# Designing an antibody Fv against SarZ

SarZ is a bacterial transcriptional regulator of the helix-turn-helix type. The sequence used here may represent only one domain of it.

Target: MANELLKLENQLCFSLYASTRQMTKIYRPLLKELNITYPQYLTLLVLWEVQTISVKSLGERLFLDSGTLTPMLKRMEENGLITRVRSTSDERVVEISLTKKGIQAEDKAESIPVNFIKHLNLEEEEFLQLKKILAKMMDNFDK

The binder is an antibody Fv, with variable domains from a heavy chain (HC) and a light chain (LC).

Starting design: VH: EVQLQQSGAELVKPGASVKLSCTASGFTITNYKMHWVKQRPEQGLEWIGRINPRADTTKYDPKFQGKATITADTSSNSAYLQLSSLTSEDTAVYYCSRNDYGATMAYWGQGTLVTVSA VL: DIQMTQSPSSLSASLGGKVTITCKASQDIYFPRAWYQHKPGKGPRLLIHYFNQLAPGIPSRFSGSGSGRDYSFSISNLEPEDIATYYCLQYLNGHTFGGGTKLEIK

Predicted starting complex, target first:
């Protein structure tokens, strides 16, 4: 007899986990032209907004530590999308900046958000409410 | 304060070319996509195209390909629209506009009237 | 090419009333759509963007709705300052304005 409290389909944590994994699969073909991974895409989204950011601040924006970020950023640098340099004002700070290739990738990426939305098949109000609920959950996790 | 100041009215002859300017204040043009929009008398708005000054790339509506050339000059903090081979159909008010984060064409210039008359 | 068919082309309404303007797209647009107000002698004013969100500083008496190919824009509690021409816009592929709706208040 299965324990009713432990039924998988009733676990919100699994719903979030499975949704995130399926979302990443949807992004894979969309990111193919740019030859980037989903976490690299998130990094570019931040950089297209701000152009230059420290590794520490990038980690804060993405909820990732430097141990996770550094190997990914090294690969992005090797692929010519970013540069990593120590700050002239504080050598302990590593700054991430877009290259020309990284800047130009923005135009190629313009269709990605809309194509992703097509796969969700959510009503507009559902989409906006889901974002609001997720933001509330993230705020509560920091408490 | 974000402002887009456009150049003054133009009276030009058919077959000529004209170059309109849009000077930004309150922001650096390289950080934003800049658009040009046409409004003919008693007609609606038409998107001409846009420049991404950071990437130095342009996109145009197919109807304006070959007619319009959009450029930007980061040193003057300005965008430009050049119109070639003018005809009476080019008589219009031309607007420049700037994107904002998450919003297309959020800030607009005052418009420049171009009159093409023999 | 994505076409935006806006109706009506002109509209007359009373102060304090409500009006609704529609746009029909030739294909599904999703979130890259907007609504603009345009008055003579001024640049257009962004009212609604990103699905149906109000732009900063725009009063809640302006609203948008619809999905798929059918979009609506409404103004409630009409004020004299609302006399203008209104345009829908798609920016999924290029940018296409609707034909415009002239609003007069009697």
């Amino acid at each position: 007899m299965a324990n009713e409290l432990l039924k998988l389909e009733n676990q919100l944590c699994f719903s979030l986990y499975a949704s995130t994994r399926q979302m990443t699969k949807i992004y894979r073909p969309l990111l193919k032209e740019l030859n980037i991974t989903y976490p690299q895409y998130l990094t570019l989204l931040v950089l297209w907004e701000v152009q230059t950011i420290s590794v520490k601040s990038l980690g804060e924006r993405l909820f990732l530590d430097s141990g996770t970020l550094t190997p990914m950023l090294k690969r992005m640098e090797e692929n010519g999308l970013i540069t990593r340099v120590r700050s002239t004002s504080d050598e302990r700070v590593v700054e991430i900046s877009l290259t020309k290739k990284g800047i130009q990738a923005e135009d190629k990426a313009e269709s990605i958000p809309v194509n992703f939305i097509k796969h969700l098949n959510l009503e507009e109000e559902e989409f906006l409410q889901l974002k609001k609920i997720l933001a509330k959950m993230m705020d509560n996790f920091d408490k | 304060e974000v402002q887009l100041q456009q150049s003054g009215a133009e009276l030009v002859k058919p077959g000529a070319s004209v170059k309109l300017s849009c000077t930004a204040s309150g922001f650096t043009i390289t950080n934003y996509k800049m658009h040009w929009v046409k409004q003919r008398p008693e007609q609606g708005l038409e998107w001409i195209g846009r420049i991404n000054p950071r990437a130095d790339t342009t996109k145009y509506d197919p109807k304006f390909q070959g007619k319009a050339t959009i450029t930007a000059d980061t040193s003057s903090n300005s965008a430009y629209l050049q119109l070639s081979s003018l005809t009476s159909e080019d008589t219009a008010v031309y607007y420049c506009s700037r994107n904002d984060y998450g919003a297309t064409m959020a800030y607009w210039g005052q418009g420049t009237l171009v009159t093409v008359s023999a | 090419d994505i076409q935006m068919t806006q109706s009506p082309s002109s509209l007359s309404a009373s102060l304090g009333g409500k009006v609704t303007i529609t746009c029909k797209a030739s294909q599904d647009i999703y979130f890259p759509r907007a609504w603009y107000q345009h008055k003579p002698g001024k640049g257009p004013r962004l009212l609604i963007h990103y699905f149906n969100q109000l732009a900063p500083g725009i009063p809640s008496r302006f609203s948008g709705s619809g999905s798929g190919r059918d979009y609506s824009f409404s103004i409630s509690n009409l004020e004299p300052e609302d006399i203008a021409t209104y345009y829908c816009l798609q920016y999924l592929n290029g940018h296409t304005f609707g034909g415009g709706t002239k609003l007069e208040i009697k």

The site is mostly helical. An acidic stretch containing Asp107 and Glu110 faces HC Lys33, HC Arg50 and HC Lys59, while the LC loops cover a more hydrophobic surface around Val114, Ile117 and Phe127. Residues without an HC or LC label belong to the target, and numbering is sequential along each chain rather than by an antibody scheme.

All structures here, and all gains, losses and ties in binding, are computed rather than measured. Each trial makes substitutions in the reference, the best design so far, and is compared with it.

## The light-chain loops and CDR-H2

Trial 1 combines HC P53L with LC L92E. Against the reference, the variant is predicted to bind far more weakly. HC Pro53 has no steady contact to lose, but LC Leu92 rests on Val114, where a carboxylate would be a poor neighbor. The variant has no reliable modelled pose, so this explanation is only an inference.

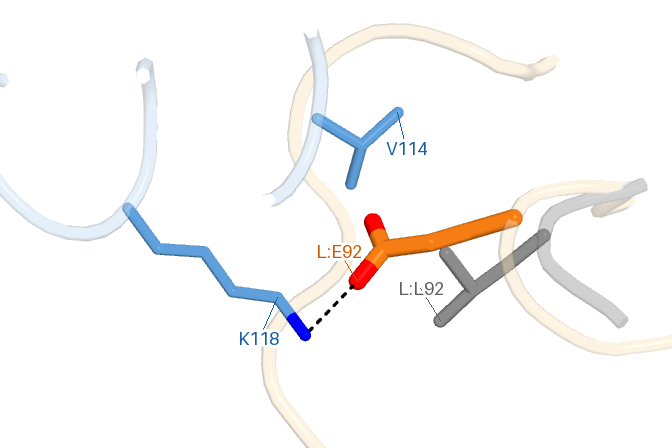
LC L92E beside Val114 and Lys118, with the old side chain in gray, the new one in orange and target residues in blue. Throughout, dashed lines are the polar contacts of just the one model drawn; a bond that most other predictions lack is treated as absent in the text.

In trial 2, the LC Y30T and LC F51Y variant is predicted to bind the target much worse. LC Tyr30 spans Val114, Ile117 and Lys118, and LC Phe51 lies against Glu124 and Phe127. Threonine may be too short to replace the first ring, and tyrosine adds a hydroxyl to the second, but the variant cannot be placed with confidence.

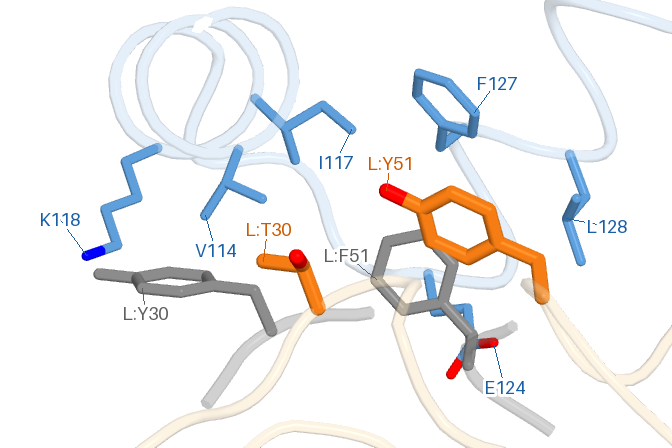
LC F51Y and LC Y30T with Val114, Ile117, Lys118, Glu124, Phe127 and Leu128.

Trial 3 makes HC A55S and LC F51R, and this form is expected to grip the target far less tightly. Serine adds polarity where HC Ala55 touches Gln104. Arginine might suit Glu124, but it also brings charge to the nonpolar Phe127. Again, no dependable pose emerges.

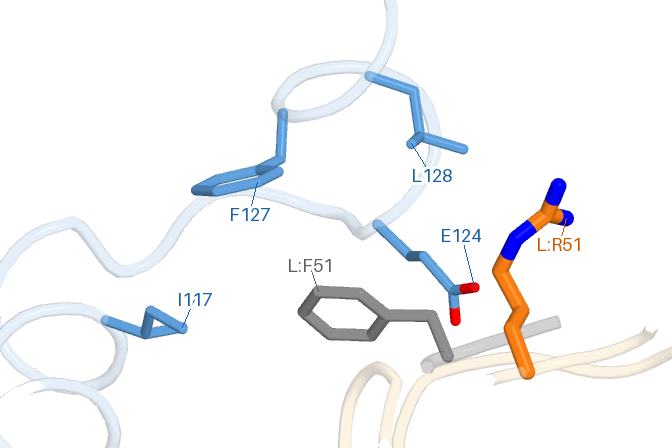
LC F51R with Ile117, Glu124, Phe127 and Leu128.

Trial 4 pairs HC D56Y with LC F51Y, and predicted binding is weaker than for the reference. LC Tyr51 keeps the packing on Glu124 and Phe127, but neighboring LC Asn52 loses its hydrogen bond to Glu124. HC Asp56 grazes Lys100, whereas its replacement finds no steady partner. Either change could be responsible.

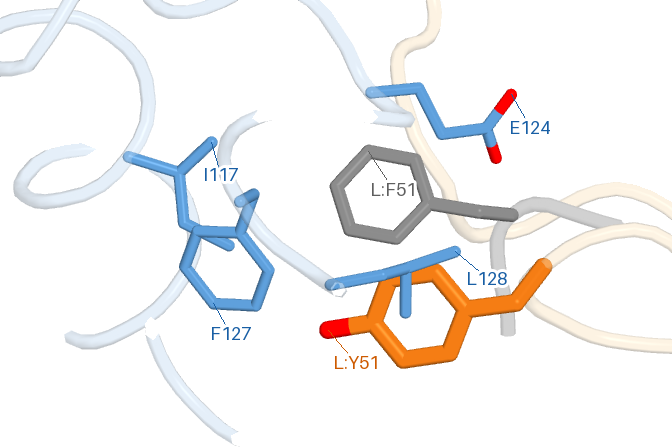
LC F51Y with Ile117, Glu124, Phe127 and Leu128.

In trial 5, the HC P53L and LC P32V variant is predicted to bind the target better. HC Leu53 makes no steady contact, and LC Val32 touches Val114 less than the proline does. The notable change is next door, where LC Phe31 leaves Pro113 and Val114 for Glu124, Phe127 and Leu128. Removing a proline may let the loop seat this ring better. Both substitutions enter the reference, and the tolerance of HC P53L here casts suspicion on LC L92E in trial 1.

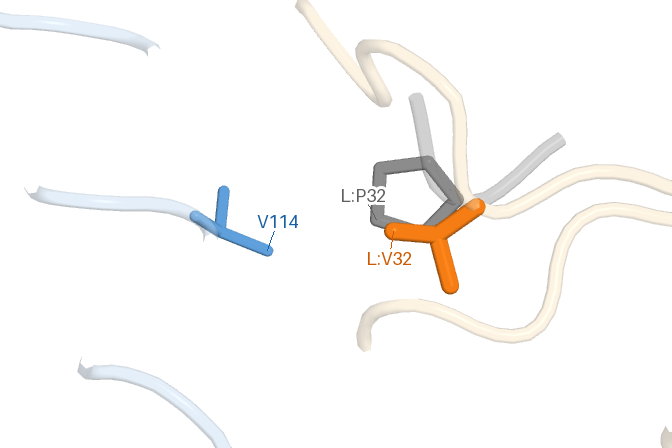
LC P32V beside Val114.

## The aromatic contacts and their neighbors

Trial 6 introduces HC Y101F, LC Y30L and LC F31L. This form is expected to grip far less tightly. HC Tyr101, which packs on Glu49 from CDR-H3, loses its hydroxyl, and both CDR-L1 rings give way to smaller side chains. Reduced coverage of the hydrophobic surface is a plausible cause, though there is no trustworthy pose to confirm it.

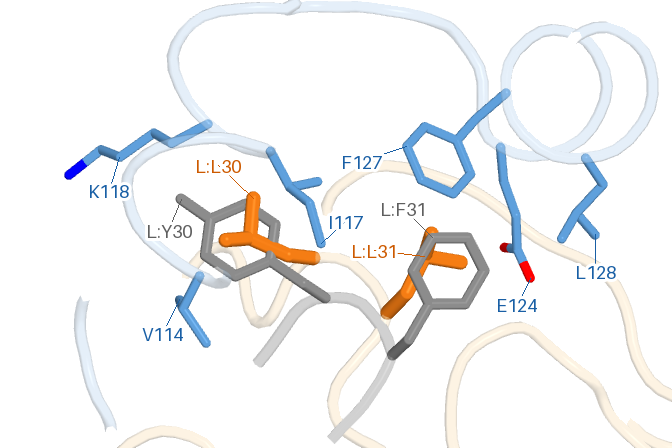
LC F31L and LC Y30L with Val114, Ile117, Lys118, Glu124, Phe127 and Leu128.

Trial 7 makes HC A55W and LC F31M, and predicted binding falls far below that of the reference. HC Ala55 sits close enough to Gln104 for a backbone hydrogen bond, so tryptophan may crowd it. Methionine also replaces the flat ring on Phe127 and Leu128 with a flexible chain. The variant's placement remains unresolved.

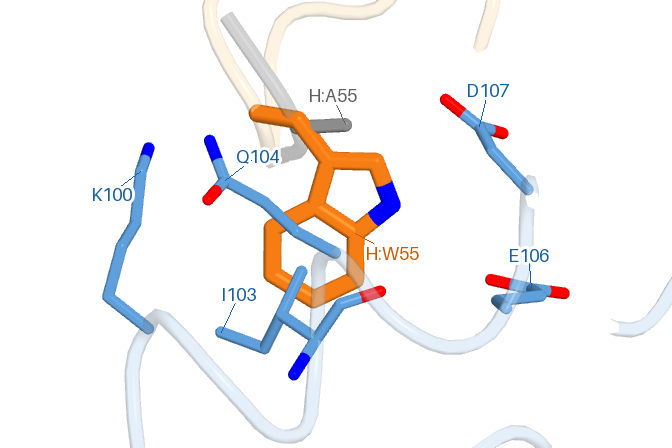
HC A55W, with the variant laid onto the earlier design's pose, near Lys100, Ile103, Gln104, Glu106 and Asp107.

In trial 8, the HC N52E and LC Y30E variant is predicted to bind worse. HC Asn52 only brushes Asp107, but glutamate puts a negative charge near Glu106, where repulsion is likely. HC Lys33 loses its salt bridge to Glu110, although HC Lys59 gains one to Asp107. LC Glu30 keeps the tyrosine's partners, perhaps at the cost of placing charge on a nonpolar surface.

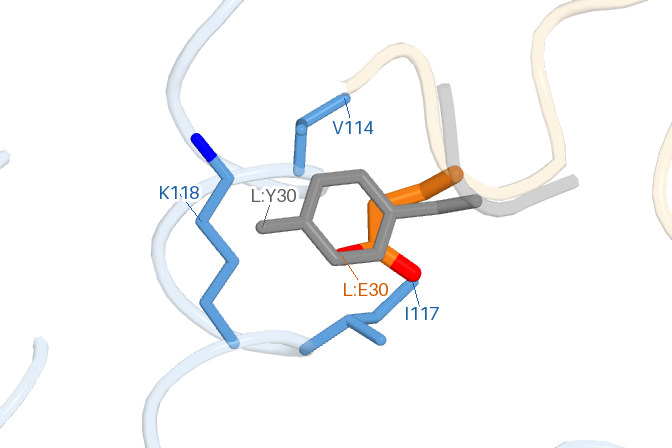
LC Y30E with Val114, Ile117 and Lys118.

Trial 9 combines HC Y101D, LC Y30Q and LC L92N, a form expected to grip much less tightly. HC Asp101 gives up the packing on Glu49, and LC Asn92 scarcely reaches Val114. LC Gln30 still meets Val114, Ile117 and Lys118. Some packing is gained elsewhere, but it apparently cannot offset the exchange of hydrophobic bulk for polar groups.

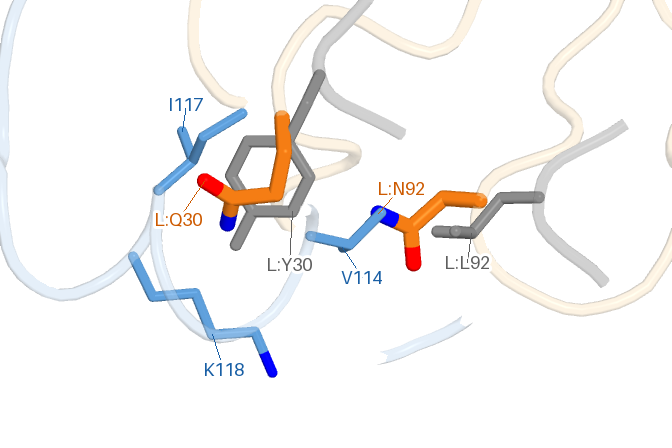
LC Y30Q and LC L92N with Val114, Ile117 and Lys118.

## CDR-L2 and the surface around Glu124

Trial 10 makes HC D56Q and LC N52H. Relative to the reference, modelled binding is far weaker. HC Asp56 forms a salt bridge with Lys100 in this reference, which neutral glutamine cannot reproduce. Histidine may also fail to match the hydrogen bond from LC Asn52 to Glu124. No convincing pose is available to test either idea.

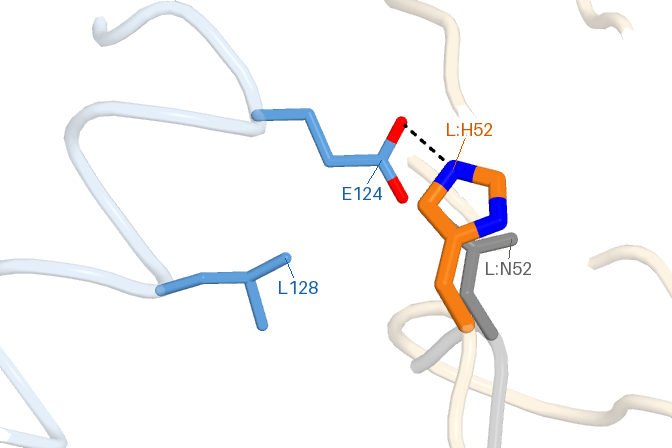
LC N52H with Glu124 and Leu128.

In trial 11, the LC F51L, LC N52G and LC N93D variant is predicted to bind better. LC Leu51 packs on Phe127 and Leu128, where the phenylalanine contacts Ile117 and Phe127. LC Gly52 hydrogen bonds to Glu124 through its backbone, and LC position 93 has no steady contact before or after. LC Phe31 trades Leu128 for Ile117 and Glu123, and framework residue LC Ser67 gains a hydrogen bond to Glu123. Smaller CDR-L2 side chains may permit a closer fit. All three substitutions are carried forward.

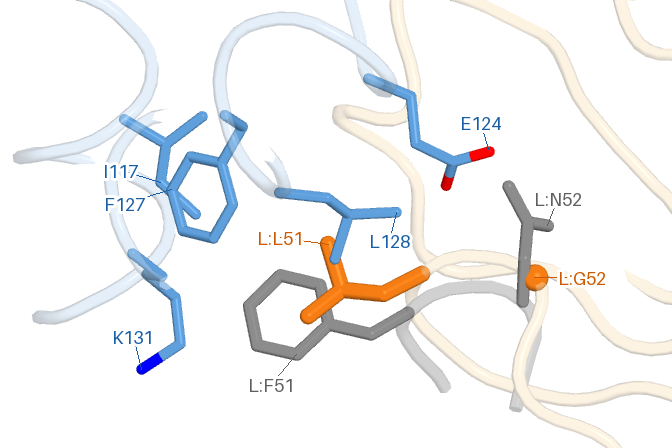
LC F51L and LC N52G with Ile117, Glu124, Phe127, Leu128 and Lys131.

Trial 12 pairs HC D56G with the reversion LC L51F, and the expected grip is far looser. The ring returns to Ile117 and Phe127, giving up Leu128. LC Tyr30 loses Ile117, and LC Ser67 loses a hydrogen bond to the Glu124 backbone. This supports leucine at LC position 51, although HC Gly56 also drops light contacts with Lys100 and Gln104.

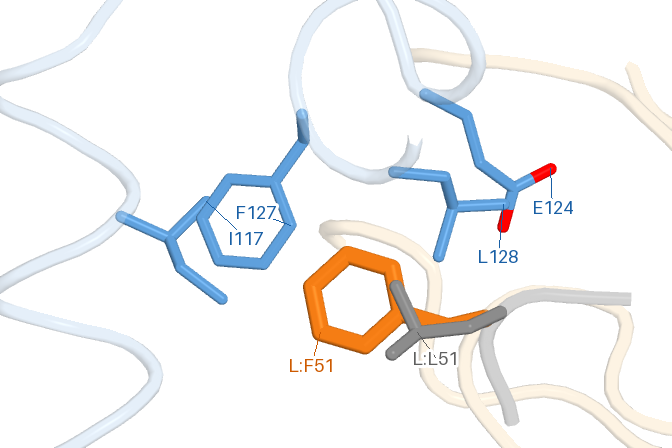
LC L51F with Ile117, Glu124, Phe127 and Leu128.

Trial 13 makes LC L51E and LC L92Y, and the variant is predicted to bind far more weakly than the reference. LC Glu51 keeps Phe127 and trades Leu128 for a salt bridge with Lys131. LC Tyr92 stays on Val114 and adds a hydrogen bond to Lys118. Yet LC Tyr30 and LC Ser67 lose the same contacts as in trial 12, suggesting that new polar bonds do not repay a disturbed fit.

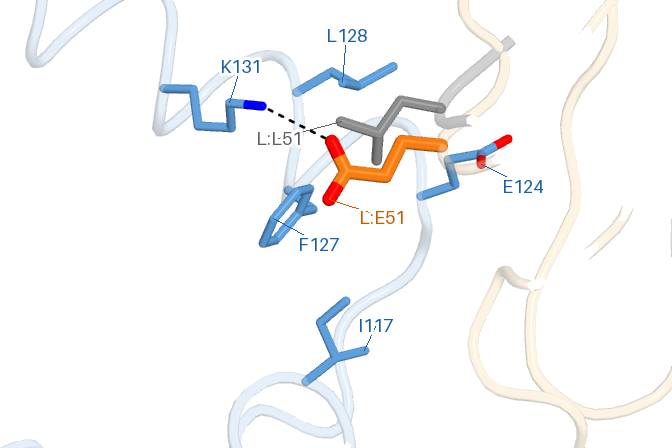
LC L51E with Ile117, Glu124, Phe127, Leu128 and Lys131.

## CDR-H2 and the surface around Val114

In trial 14, the HC A55L, LC Y30L and LC G52N variant is predicted to bind worse. HC Leu55 reaches Ile103 but loses the backbone hydrogen bond to Gln104, while HC Arg50 and HC Thr57 release Asp107. The added bulk may displace the loop. LC Leu30 retains only Val114 of the tyrosine's partners, and LC Asn52 bonds to Glu124 in place of the glycine backbone.

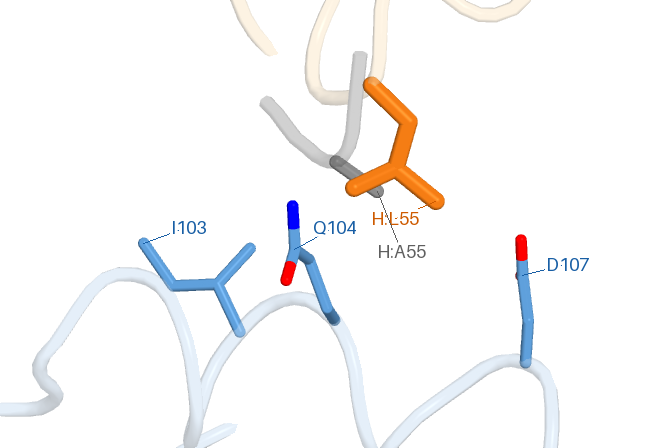
HC A55L with Ile103, Gln104 and Asp107.

Trial 15 introduces HC R54D and LC Y50M, a form expected to grip less tightly. HC Arg54 packs on Gln51, whereas aspartate lies against Ile103 and reverses the charge near an acidic stretch, probably unfavorably. LC position 50 only skims Ile117 with either side chain. LC Ser67 again loses its bond to the Glu124 backbone.

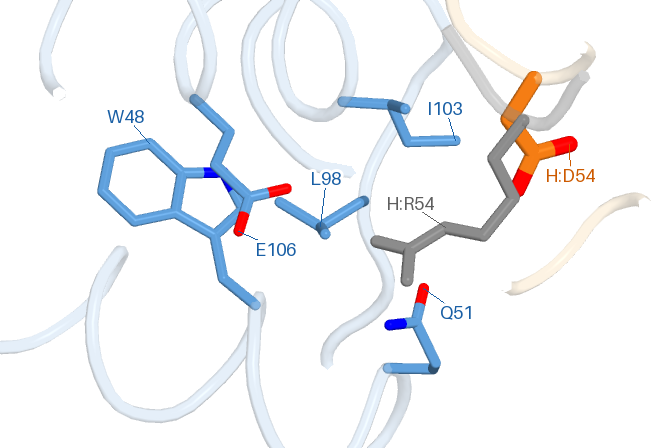
HC R54D with Trp48, Gln51, Leu98, Ile103 and Glu106.

Trial 16 combines HC G102S with LC L92V, and predicted binding is tighter than for the reference. HC position 102 has no steady target contact with either residue, and LC Val92 packs on Val114 just as leucine does. The contacts do not explain the gain. Both substitutions join the reference.

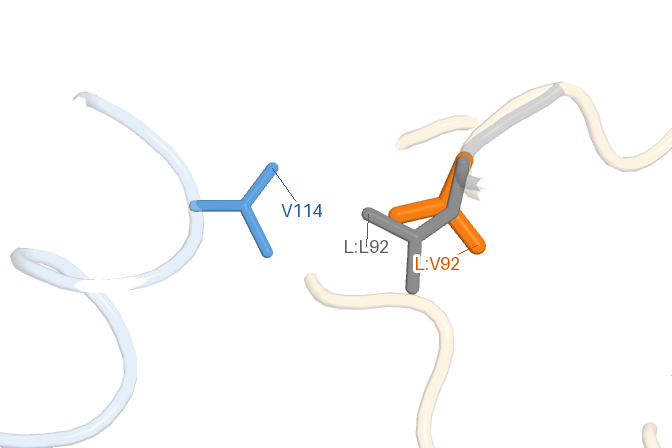
LC L92V beside Val114.

In trial 17, the LC Y30F and LC G52R variant is predicted to bind about as well. LC Phe30 preserves the packing on Val114, Ile117 and Lys118, which suggests that the ring matters more than its hydroxyl. LC Gly52 only grazes Glu124 in this reference, while arginine packs on Glu124 and Leu128 and forms a salt bridge with Glu125. These additions bring no net advantage, and the reference is unchanged.

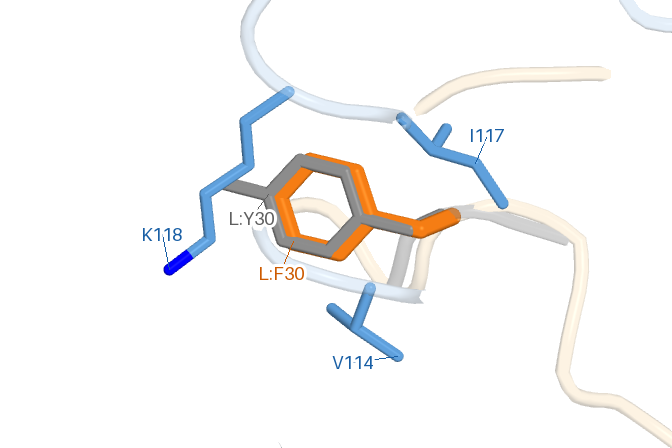
LC Y30F with Val114, Ile117 and Lys118.

## What the site asks of a binder

The best design is that of trial 16. It carries HC P53L and G102S, with LC P32V, F51L, N52G, L92V and N93D. It has a confidently modelled interface and is predicted to bind far better than the starting design.

Final design: VH: EVQLQQSGAELVKPGASVKLSCTASGFTITNYKMHWVKQRPEQGLEWIGRINLRADTTKYDPKFQGKATITADTSSNSAYLQLSSLTSEDTAVYYCSRNDYSATMAYWGQGTLVTVSA VL: DIQMTQSPSSLSASLGGKVTITCKASQDIYFVRAWYQHKPGKGPRLLIHYLGQLAPGIPSRFSGSGSGRDYSFSISNLEPEDIATYYCLQYVDGHTFGGGTKLEIK

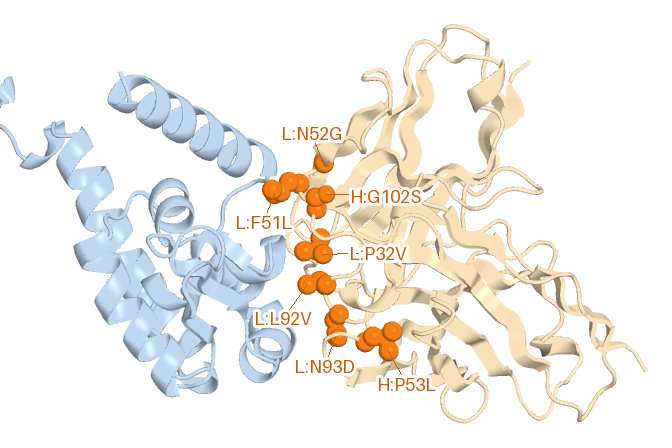
The final complex, with the target in pale blue, the binder in pale orange and side chains that differ from the start as orange spheres.

On the LC side, the predictions favor hydrophobic coverage: an aromatic ring at LC position 30 across Val114, Ile117 and Lys118, LC Phe31 against Ile117 and Phe127, LC Leu51 on Phe127 and Leu128, and a compact aliphatic residue at LC position 92 on Val114. At the edge, LC Arg33 pairs with Glu124, and LC Ser67 hydrogen bonds to Glu123 and the Glu124 backbone. LC position 52 appears to accept either glycine or arginine.

On the HC side, they favor positive charges and hydrogen-bond donors facing the acidic stretch. HC Lys33 pairs with Glu110, HC Arg54 pairs with Glu106 and bonds to Gln51, and HC Thr57 bonds to Asp107. A small HC Ala55 keeps the backbone close to Gln104, while HC Tyr101 covers Trp48 and Glu49.

Because substitutions are always tested in groups, individual preferences remain inferences. Taken together, the predictions argue against acidic residues at HC positions 52 and 54, bulk at HC position 55, loss of the CDR-L1 rings, and polar or charged groups at LC positions 51 and 92, even when these offer a new hydrogen bond or salt bridge.